# A minibinder for a ketoacyl synthase domain, replacement by replacement

One phenylalanine stood out on the target, a beta-ketoacyl synthase N-terminal domain-containing protein from Kribbella sandramycini. Its ring projected from a helix, and a 92-residue minibinder gathered hydrophobic side chains around it. All the structures and binding effects we will follow were computed rather than measured.

The target sequence: MIEVHDLIVLAEGRWPEPGDDVPPGVPGFIGSAFSPLAAAAAGRCLERTPEAAGATGIVLETAGDRDSATQVAELVAAGKRVGPLWFFQSVPNSIAGWIAARWDLRGPVVCVTDGGTDEAALLIGDGDADRVLIVQVEADQAFARIVTAGDEL

The starting binder: KRKKRVSLSFLKYLLAFVKSSGDDTESIAEFIEDLEELISSATEEDVDAEKFIEILRKFLSKPPETEFGRELSKVLSPILKMLETFPFINFV

Predicted complex (target, then binder):
């Protein structure tokens, strides 16, 4: 294994960028802006990325759609109905997996609350991925970078 | 080498959600029992996903009996697919 602590950024994308409004909807993700923001930033970044052979992983760095998850838990505790689709979209791995499927990312799918750059470096250094798409999702914006191992940068 | 992981908190969240449905059909009851056993056997904050994968396969192998069961299958199927498709995935 090679210890990787310098990463090269191959492309970036964010939502919003100047001129943007609401991100496009994502089929099956209707409860919050979390998943649409993640997908919009990821898609923009990947569209700017040169094609390459090898495995591309994804690291979703976020505190999560915690408001959705808390609401599901509160409704459950109160004995109120919550549909399974609402449960599914409240799990951050759901949008990470959707992005991976949509853009054919065949590497690892990892969600973390912080340290996404460090996690990406570990995945690349361990040989689990050649490149990693790092998606950072906040309340009203998302930022995506695709990174690979640097030489001496 | 990384293993597929599922957090104990995610399993507890899924269990509470399924229990809240009030669905008491045999397939749902078995799924609940299997989840409870997996959770009770955990010694760490996350578990090897292989036991969870087996639980999902068992549940999804049976025809759903209720609307909740059909809807649950529709969301558990992509979860199983993610666990089977990616070389490493963590559920949190």
């Amino acid at each position: 294994m090679i210890e990787v602590h310098d990463l090269i950024v191959l492309a970036e994308g964010r939502w919003p960028e100047p001129g943007d409004d609401v991100p496009p909807g994502v089929p099956g993700f209707i409860g919050s802006a979390f998943s649409p923001l993640a997908a919009a930033a990821a898609g923009r970044c990947l569209e700017r990325t040169p094609e390459a052979a090898g495995a591309t992983g994804i690291v979703l760095e976020t505190a999560g759609d915690r408001d959705s998850a808390t609401q599901v838990a509160e409704l459950v505790a109160a004995g109120k109905r919550v549909g399974p689709l609402w449960f599914f979209q409240s799990v951050p791995n759901s949008i990470a997996g959707w992005i991976a499927a949509r853009w054919d990312l065949r590497g690892p799918v990892v969600c973390v609350t912080d340290g996404g750059t460090d996690e990406a470096a570990l995945l690349i250094g361990d040989g689990d991925a050649d490149r990693v798409l790092i998606v950072q999702v906040e309340a009203d914006q998302a930022f995506a970078r695709i990174v690979t191992a640097g030489d001496e940068l | 080498k990384r293993k597929k992981r599922v957090s104990l908190s995610f399993l507890k969240y899924l269990l509470a959600f399924v229990k809240s449905s009030g669905d008491d059909t045999e397939s749902i009851a078995e799924f609940i029992e299997d989840l409870e056993e997996l959770i009770s056997s955990a010694t760490e904050e996350d578990v090897d996903a292989e036991k969870f994968i087996e639980i999902l396969r068992k549940f999804l192998s049976k025809p759903p009996e209720t609307e909740f069961g059909r809807e649950l299958s529709k969301v558990l199927s992509p979860i199983l697919k993610m666990l089977e498709t990616f070389p490493f995935i963590n559920f949190v």

That phenylalanine was target F87, and it met F10, Y13, L14 and F17 of the binder's first helix. The binder's fourth helix lay across target P84 and F88, while its third strand paired with the target strand running from V109 to C111. Each trial began from the best design so far.

## Trial 1: K to E at position 74, F to I at position 91

Modeling suggested that, upon these two replacements, the binder gained affinity for the target. Position 74, in the fourth helix, had no lasting target contact with either charge. In the third strand, isoleucine kept the phenylalanine's contact with target N93 but gave up target V91. Elsewhere, binder E71 formed a salt bridge with target R81, and binder V75 and M82 reached target F87 and N93, respectively. Neither replacement could be credited alone, and both were carried forward.

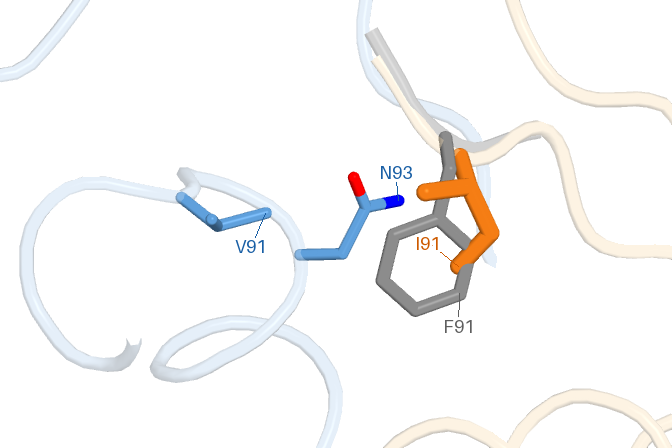
F to I at position 91, with the old side chain in gray, the new in orange, and target V91 and N93 in blue. In every panel, a dashed line is a polar contact in that particular model; the text follows the consensus of the predictions, so the two can differ.

## Trial 2: Y to P at position 13, I to L at position 91

With this pair, the modeled complex seemed more loosely bound. Binder Y13 had rested against target V72 and F87 and hydrogen-bonded to target S90, whereas proline only grazed F87. Leucine at 91 still met target N93. Proline also tends to disrupt helices, making it the likelier culprit, though it was not tested alone. The pair was dropped.

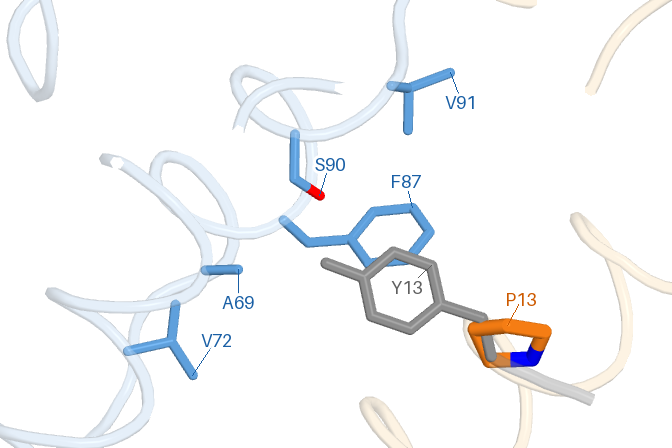
Y to P at position 13, near target V72, F87 and S90.

## Trial 3: F to Q at position 10

If glutamine took this position, the prediction ran, the binder would bind far worse. From the first helix, F10 had covered target F87 and V91. Afterward the binder could not be placed reliably, so I can only infer that a polar amide suited this greasy patch poorly. Phenylalanine stayed.

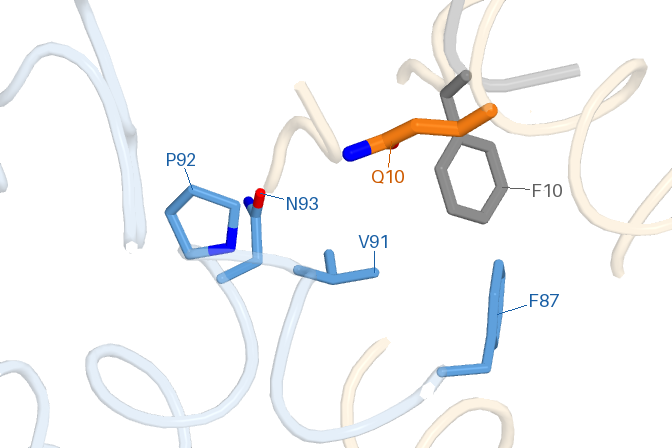
F to Q at position 10, near target F87 and V91.

## Trial 4: N to K at position 90

Against the target, lysine here made for a much worse predicted binder. This strand position kept its backbone hydrogen bonds to target N93 and V109, but lost the bond to the backbone of target C111. Asparagine's short amide probably fitted that spot in a way a long, charged side chain could not. Asparagine was retained.

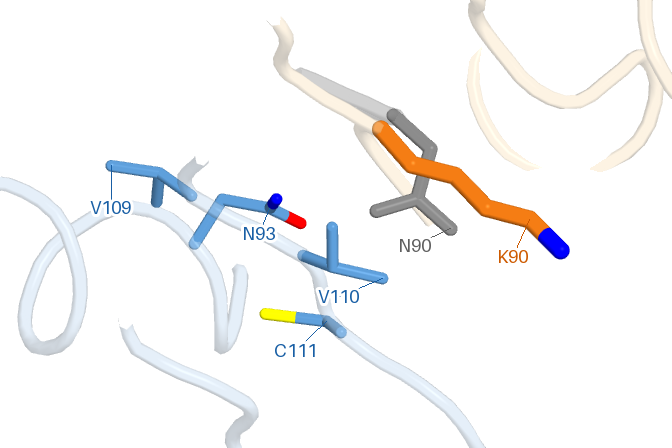
N to K at position 90, beside target N93, V109, V110 and C111.

## Trial 5: L to F at position 83, I to F at position 91

Upon receiving these two phenylalanines, the binder lost modeled affinity. Position 83, in the fourth helix, had no stable target contact before or after. The ring at 91 regained target V91, but binder V75 left target F87 and binder M82 left target N93. This partly reversed the first trial, hinting that isoleucine suited 91, although position 83 might also have mattered. Neither was kept.

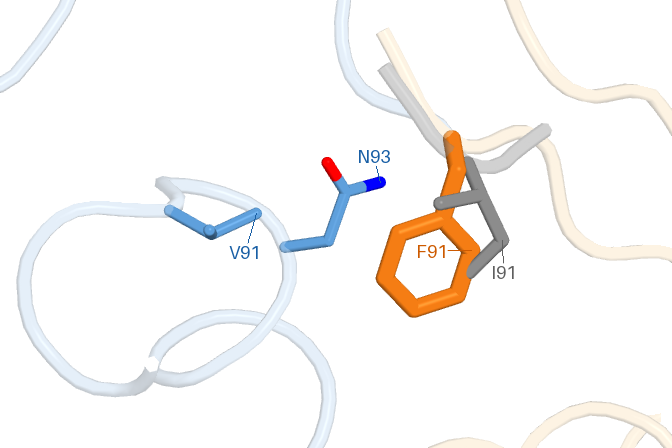
I to F at position 91, beside target V91 and N93.

## Trial 6: M to F at position 82, F to M at position 88

With this exchange, the computed complex seemed far more loosely bound. Position 82, in the fourth helix, shifted from target N93 to G97. In the strand, methionine at 88 kept the backbone pairing but traded target V110 for L123 and D128. Binder R2 meanwhile lost target L123 and its salt bridges to target D126 and D128. Methionine may have displaced that arginine, but the two replacements were not separated, and both were discarded.

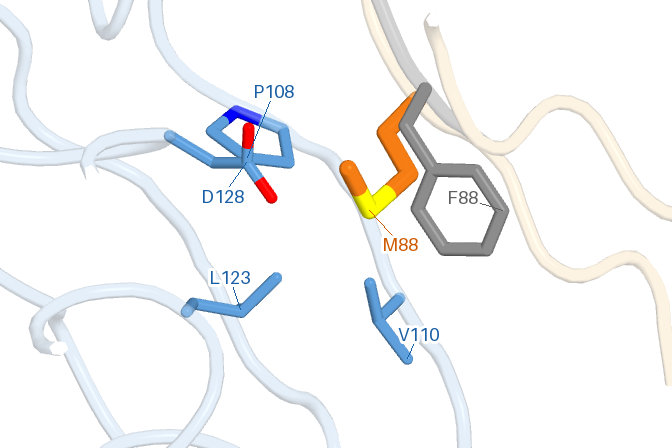
F to M at position 88, among target P108, V110, L123 and D128.

## Trial 7: F to L at position 68, E to L at position 71

If both leucines were introduced, binding was expected to be far worse. In the fourth helix, binder F68 had only brushed target R81, while binder E71 had formed a salt bridge with it and leaned on target P84. No trustworthy arrangement emerged for the new complex. Losing the charge pair was a plausible cause, though losing the ring could have contributed. The design stayed as it was.

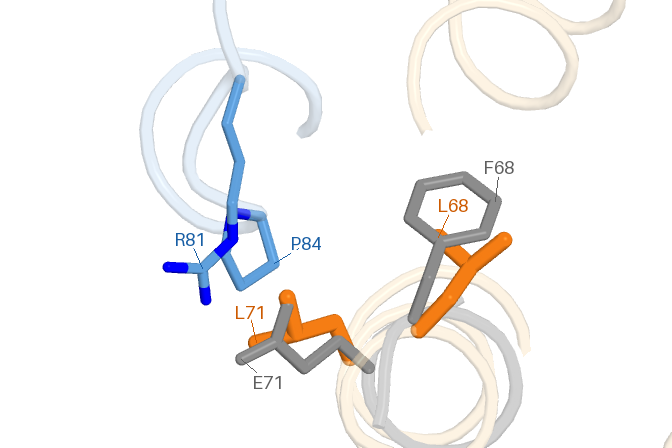
F to L at position 68 and E to L at position 71, near target R81 and P84.

## Trial 8: F to Y at position 88

Against the target, tyrosine at this strand position made for a better binder in the prediction. Like phenylalanine, it lay on target P108 and V110 and shared a backbone hydrogen bond with target V109. Nearby, binder F86 gained contact with target G97. The added hydroxyl had no evident partner, so the contacts did not fully explain the gain. Tyrosine was carried forward.

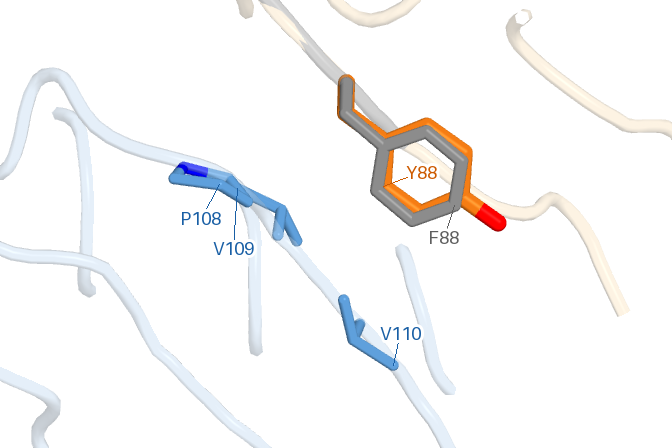
F to Y at position 88, beside target P108, V109 and V110.

## Trial 9: V to A at position 75

Modeling suggested that, upon this trimming, the binder lost a great deal of affinity. From the fourth helix, valine had spanned target P84 and F87, while alanine reached only P84. Other variants lost that F87 contact at little cost, so I suspect the missing hydrophobic bulk mattered more than any single contact. Valine stayed.

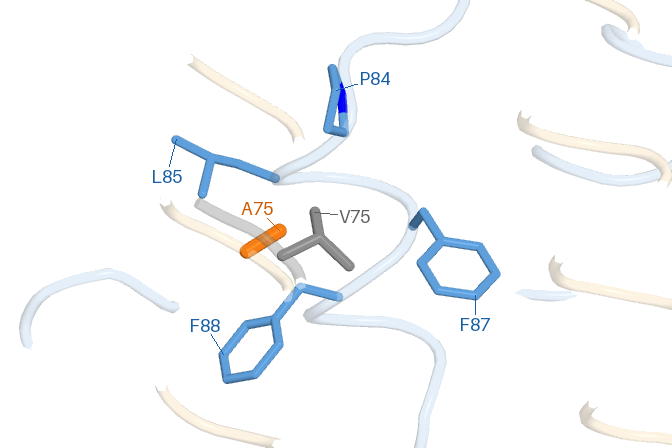
V to A at position 75, near target P84, F87 and F88.

## Trial 10: Y to R at position 13, F to M at position 17

With these first-helix replacements, the modeled complex seemed about as tightly bound as before. Arginine only skimmed target F87, S90 and V91, giving up the tyrosine's packing and hydrogen bond. Methionine kept target V82 and F87 and added P84, while binder S20 hydrogen-bonded to the backbone of target V82. Gains and losses may have balanced. The pair was not adopted.

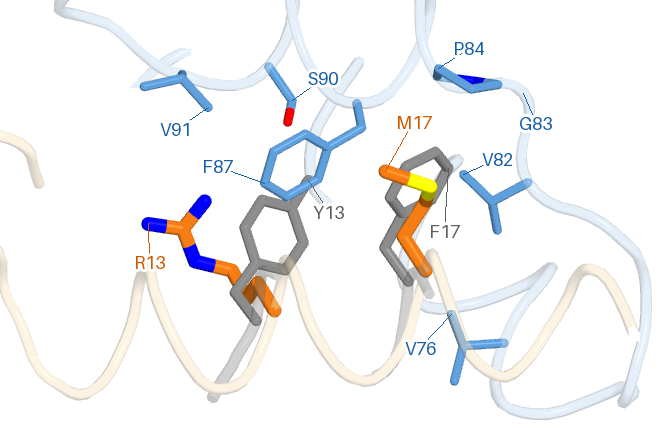
Y to R at position 13 and F to M at position 17, near target V82, P84, F87 and S90.

## Trial 11: P to K at position 78

If lysine replaced this fourth-helix proline, the binder was predicted to bind about equally well. Both residues lay against target F88, so the hydrocarbon part of lysine could presumably stand in for the proline ring. The best design so far kept its proline.

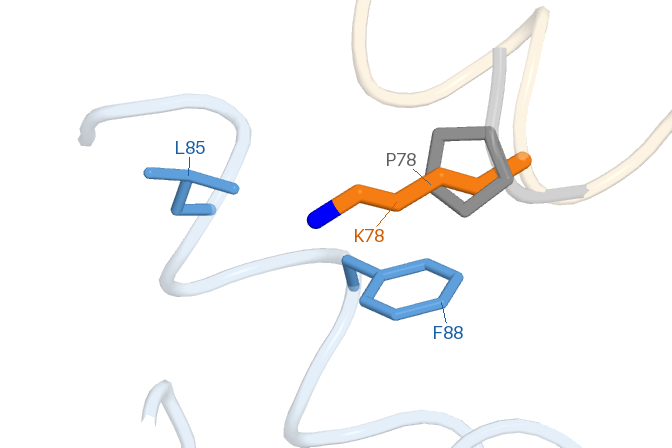
P to K at position 78, near target L85 and F88.

## Trial 12: F to M at position 17, S to K at position 73

Against the target, this combination made for a worse predicted binder. Methionine again added target P84 to V82 and F87, and position 73, in the fourth helix, made no persistent contact either way. Binder V75 lost target F87, and binder F86 lost target G97. This trial alone could not divide the blame, and both replacements were set aside.

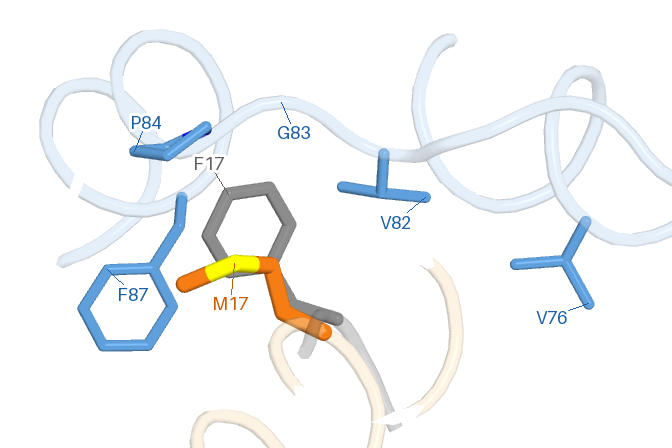
F to M at position 17, near target V82, P84 and F87.

## Trial 13: F to M at position 17

Modeling suggested that, with methionine alone, the binder lost affinity. It touched target G83 and P84 as well as V82 and F87, yet binder Y13 slipped from target V72, and binder V75 and F86 had the same losses as before. A rigid ring probably supported the surrounding packing better than a flexible chain. By inference, arginine at 13 had offset this cost in trial 10. Phenylalanine stayed.

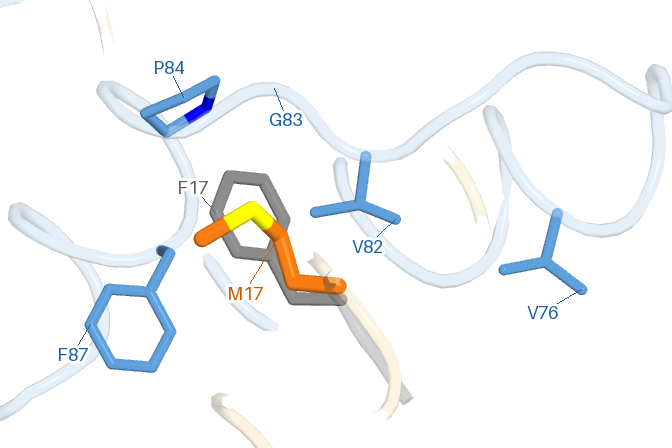
F to M at position 17, beside target V82, G83, P84 and F87.

## Trial 14: F to M at position 17, A to K at position 29

With these two replacements, the computed complex seemed more loosely bound. Methionine made the contacts it had made alone, and position 29, in the second helix, had no settled contact as either residue. The lysine apparently did not make up for the missing ring, and neither replacement was kept.

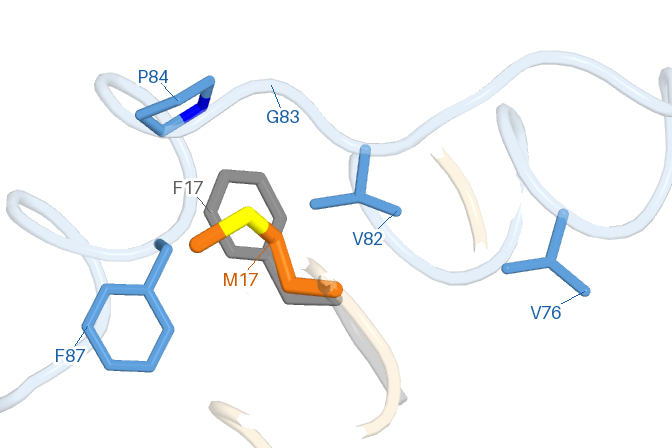
F to M at position 17, among target V76, V82, P84 and F87.

## Trial 15: F to W at position 86

If tryptophan filled this loop position, much weaker binding was predicted. Phenylalanine had nestled against target G97, A100 and V109. Tryptophan kept these, added target A101 and R106, and hydrogen-bonded to the backbone of target L105. However, binder Y13, V75 and V92 lost target V72, F87 and P92, respectively. The larger ring may have shifted the rest of the binder, and it was not kept.

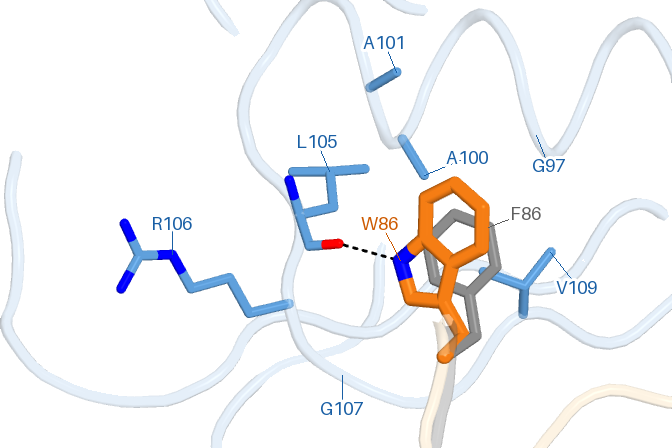
F to W at position 86, among target G97, A100, L105 and V109.

## Trial 16: F to M at position 86

Against the target, methionine at the same position made for a far worse modeled binder. It held target V109 but let go of G97 and A100. Taken with tryptophan, this suggested a hollow that matched phenylalanine in both size and shape. Phenylalanine remained.

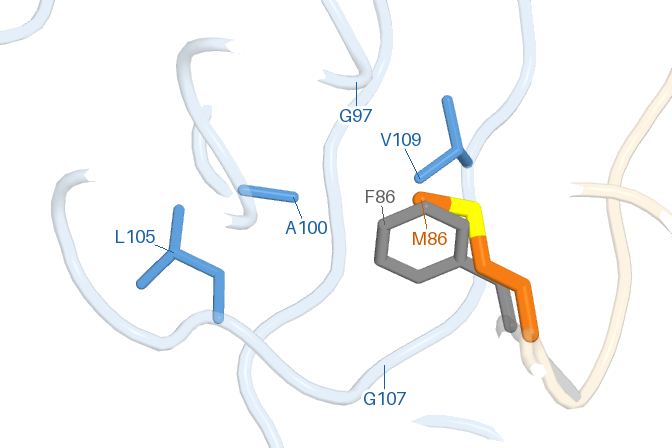
F to M at position 86, near target G97, A100 and V109.

## Trial 17: P to G at position 78, N to S at position 90

Modeling suggested that, upon these replacements, affinity fell sharply. Glycine, lacking a side chain, lost target F88. Serine made backbone hydrogen bonds to target N93 and V109, but lost target V110 and the bond to C111. Binder E71 also lost its salt bridge with target R81. Either replacement could have been responsible, although the missing C111 bond echoed trial 4. Both were dropped.

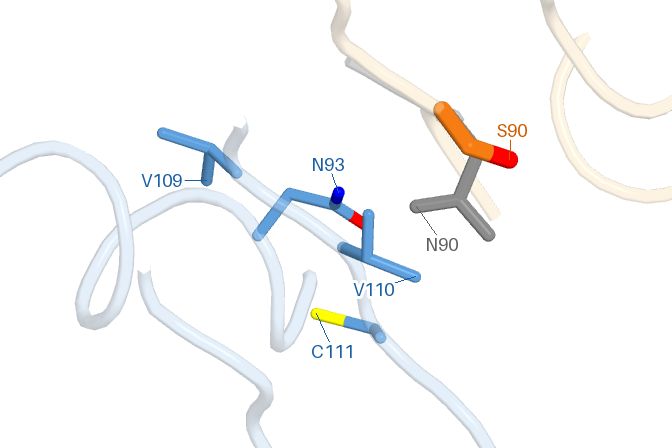
N to S at position 90, beside target N93, V109, V110 and C111.

## K to E at position 74, F to Y at position 88 and F to I at position 91 together

The best design overall came from trial 8 and carried these three replacements. It was predicted to bind far better than the start, with a confidently modeled interface.

Its sequence: KRKKRVSLSFLKYLLAFVKSSGDDTESIAEFIEDLEELISSATEEDVDAEKFIEILRKFLSKPPETEFGRELSEVLSPILKMLETFPYINIV

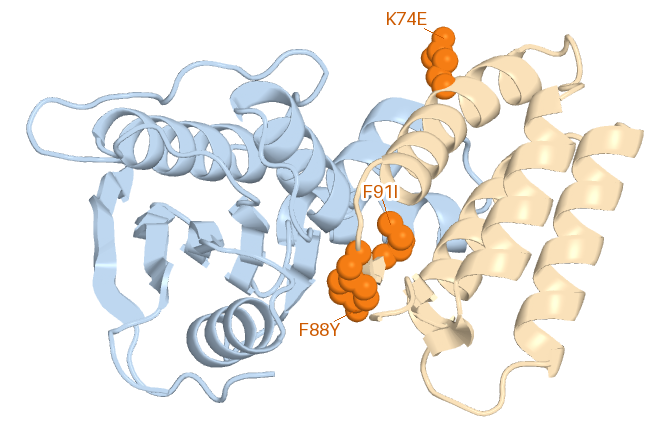
The whole final complex, with the target in pale blue, the binder in pale orange and the side chains that differ from the start as orange spheres.

So what did this target want? Around target P84 and F87, the predictions favored hydrophobic cover, with phenylalanines at binder positions 10 and 17 and valine at 75. Position 78 accepted proline or lysine against target F88. In the binder's loop and strand, they favored phenylalanine at 86, tyrosine at 88 and an asparagine at 90 that reached the backbone of target C111. Evidence from paired replacements also supported glutamate at 71, opposite target R81, and isoleucine at 91 together with glutamate at 74.

The predictions argued against a polar amide at binder position 10, less bulk at 75, a larger or more flexible side chain at 86, lysine at 90 and, on its own, methionine at 17. Less certainly, they disfavored proline at 13, glycine at 78 and serine at 90. A side chain that touched more of the target was not necessarily better, since the fit of the whole interface seemed to matter more.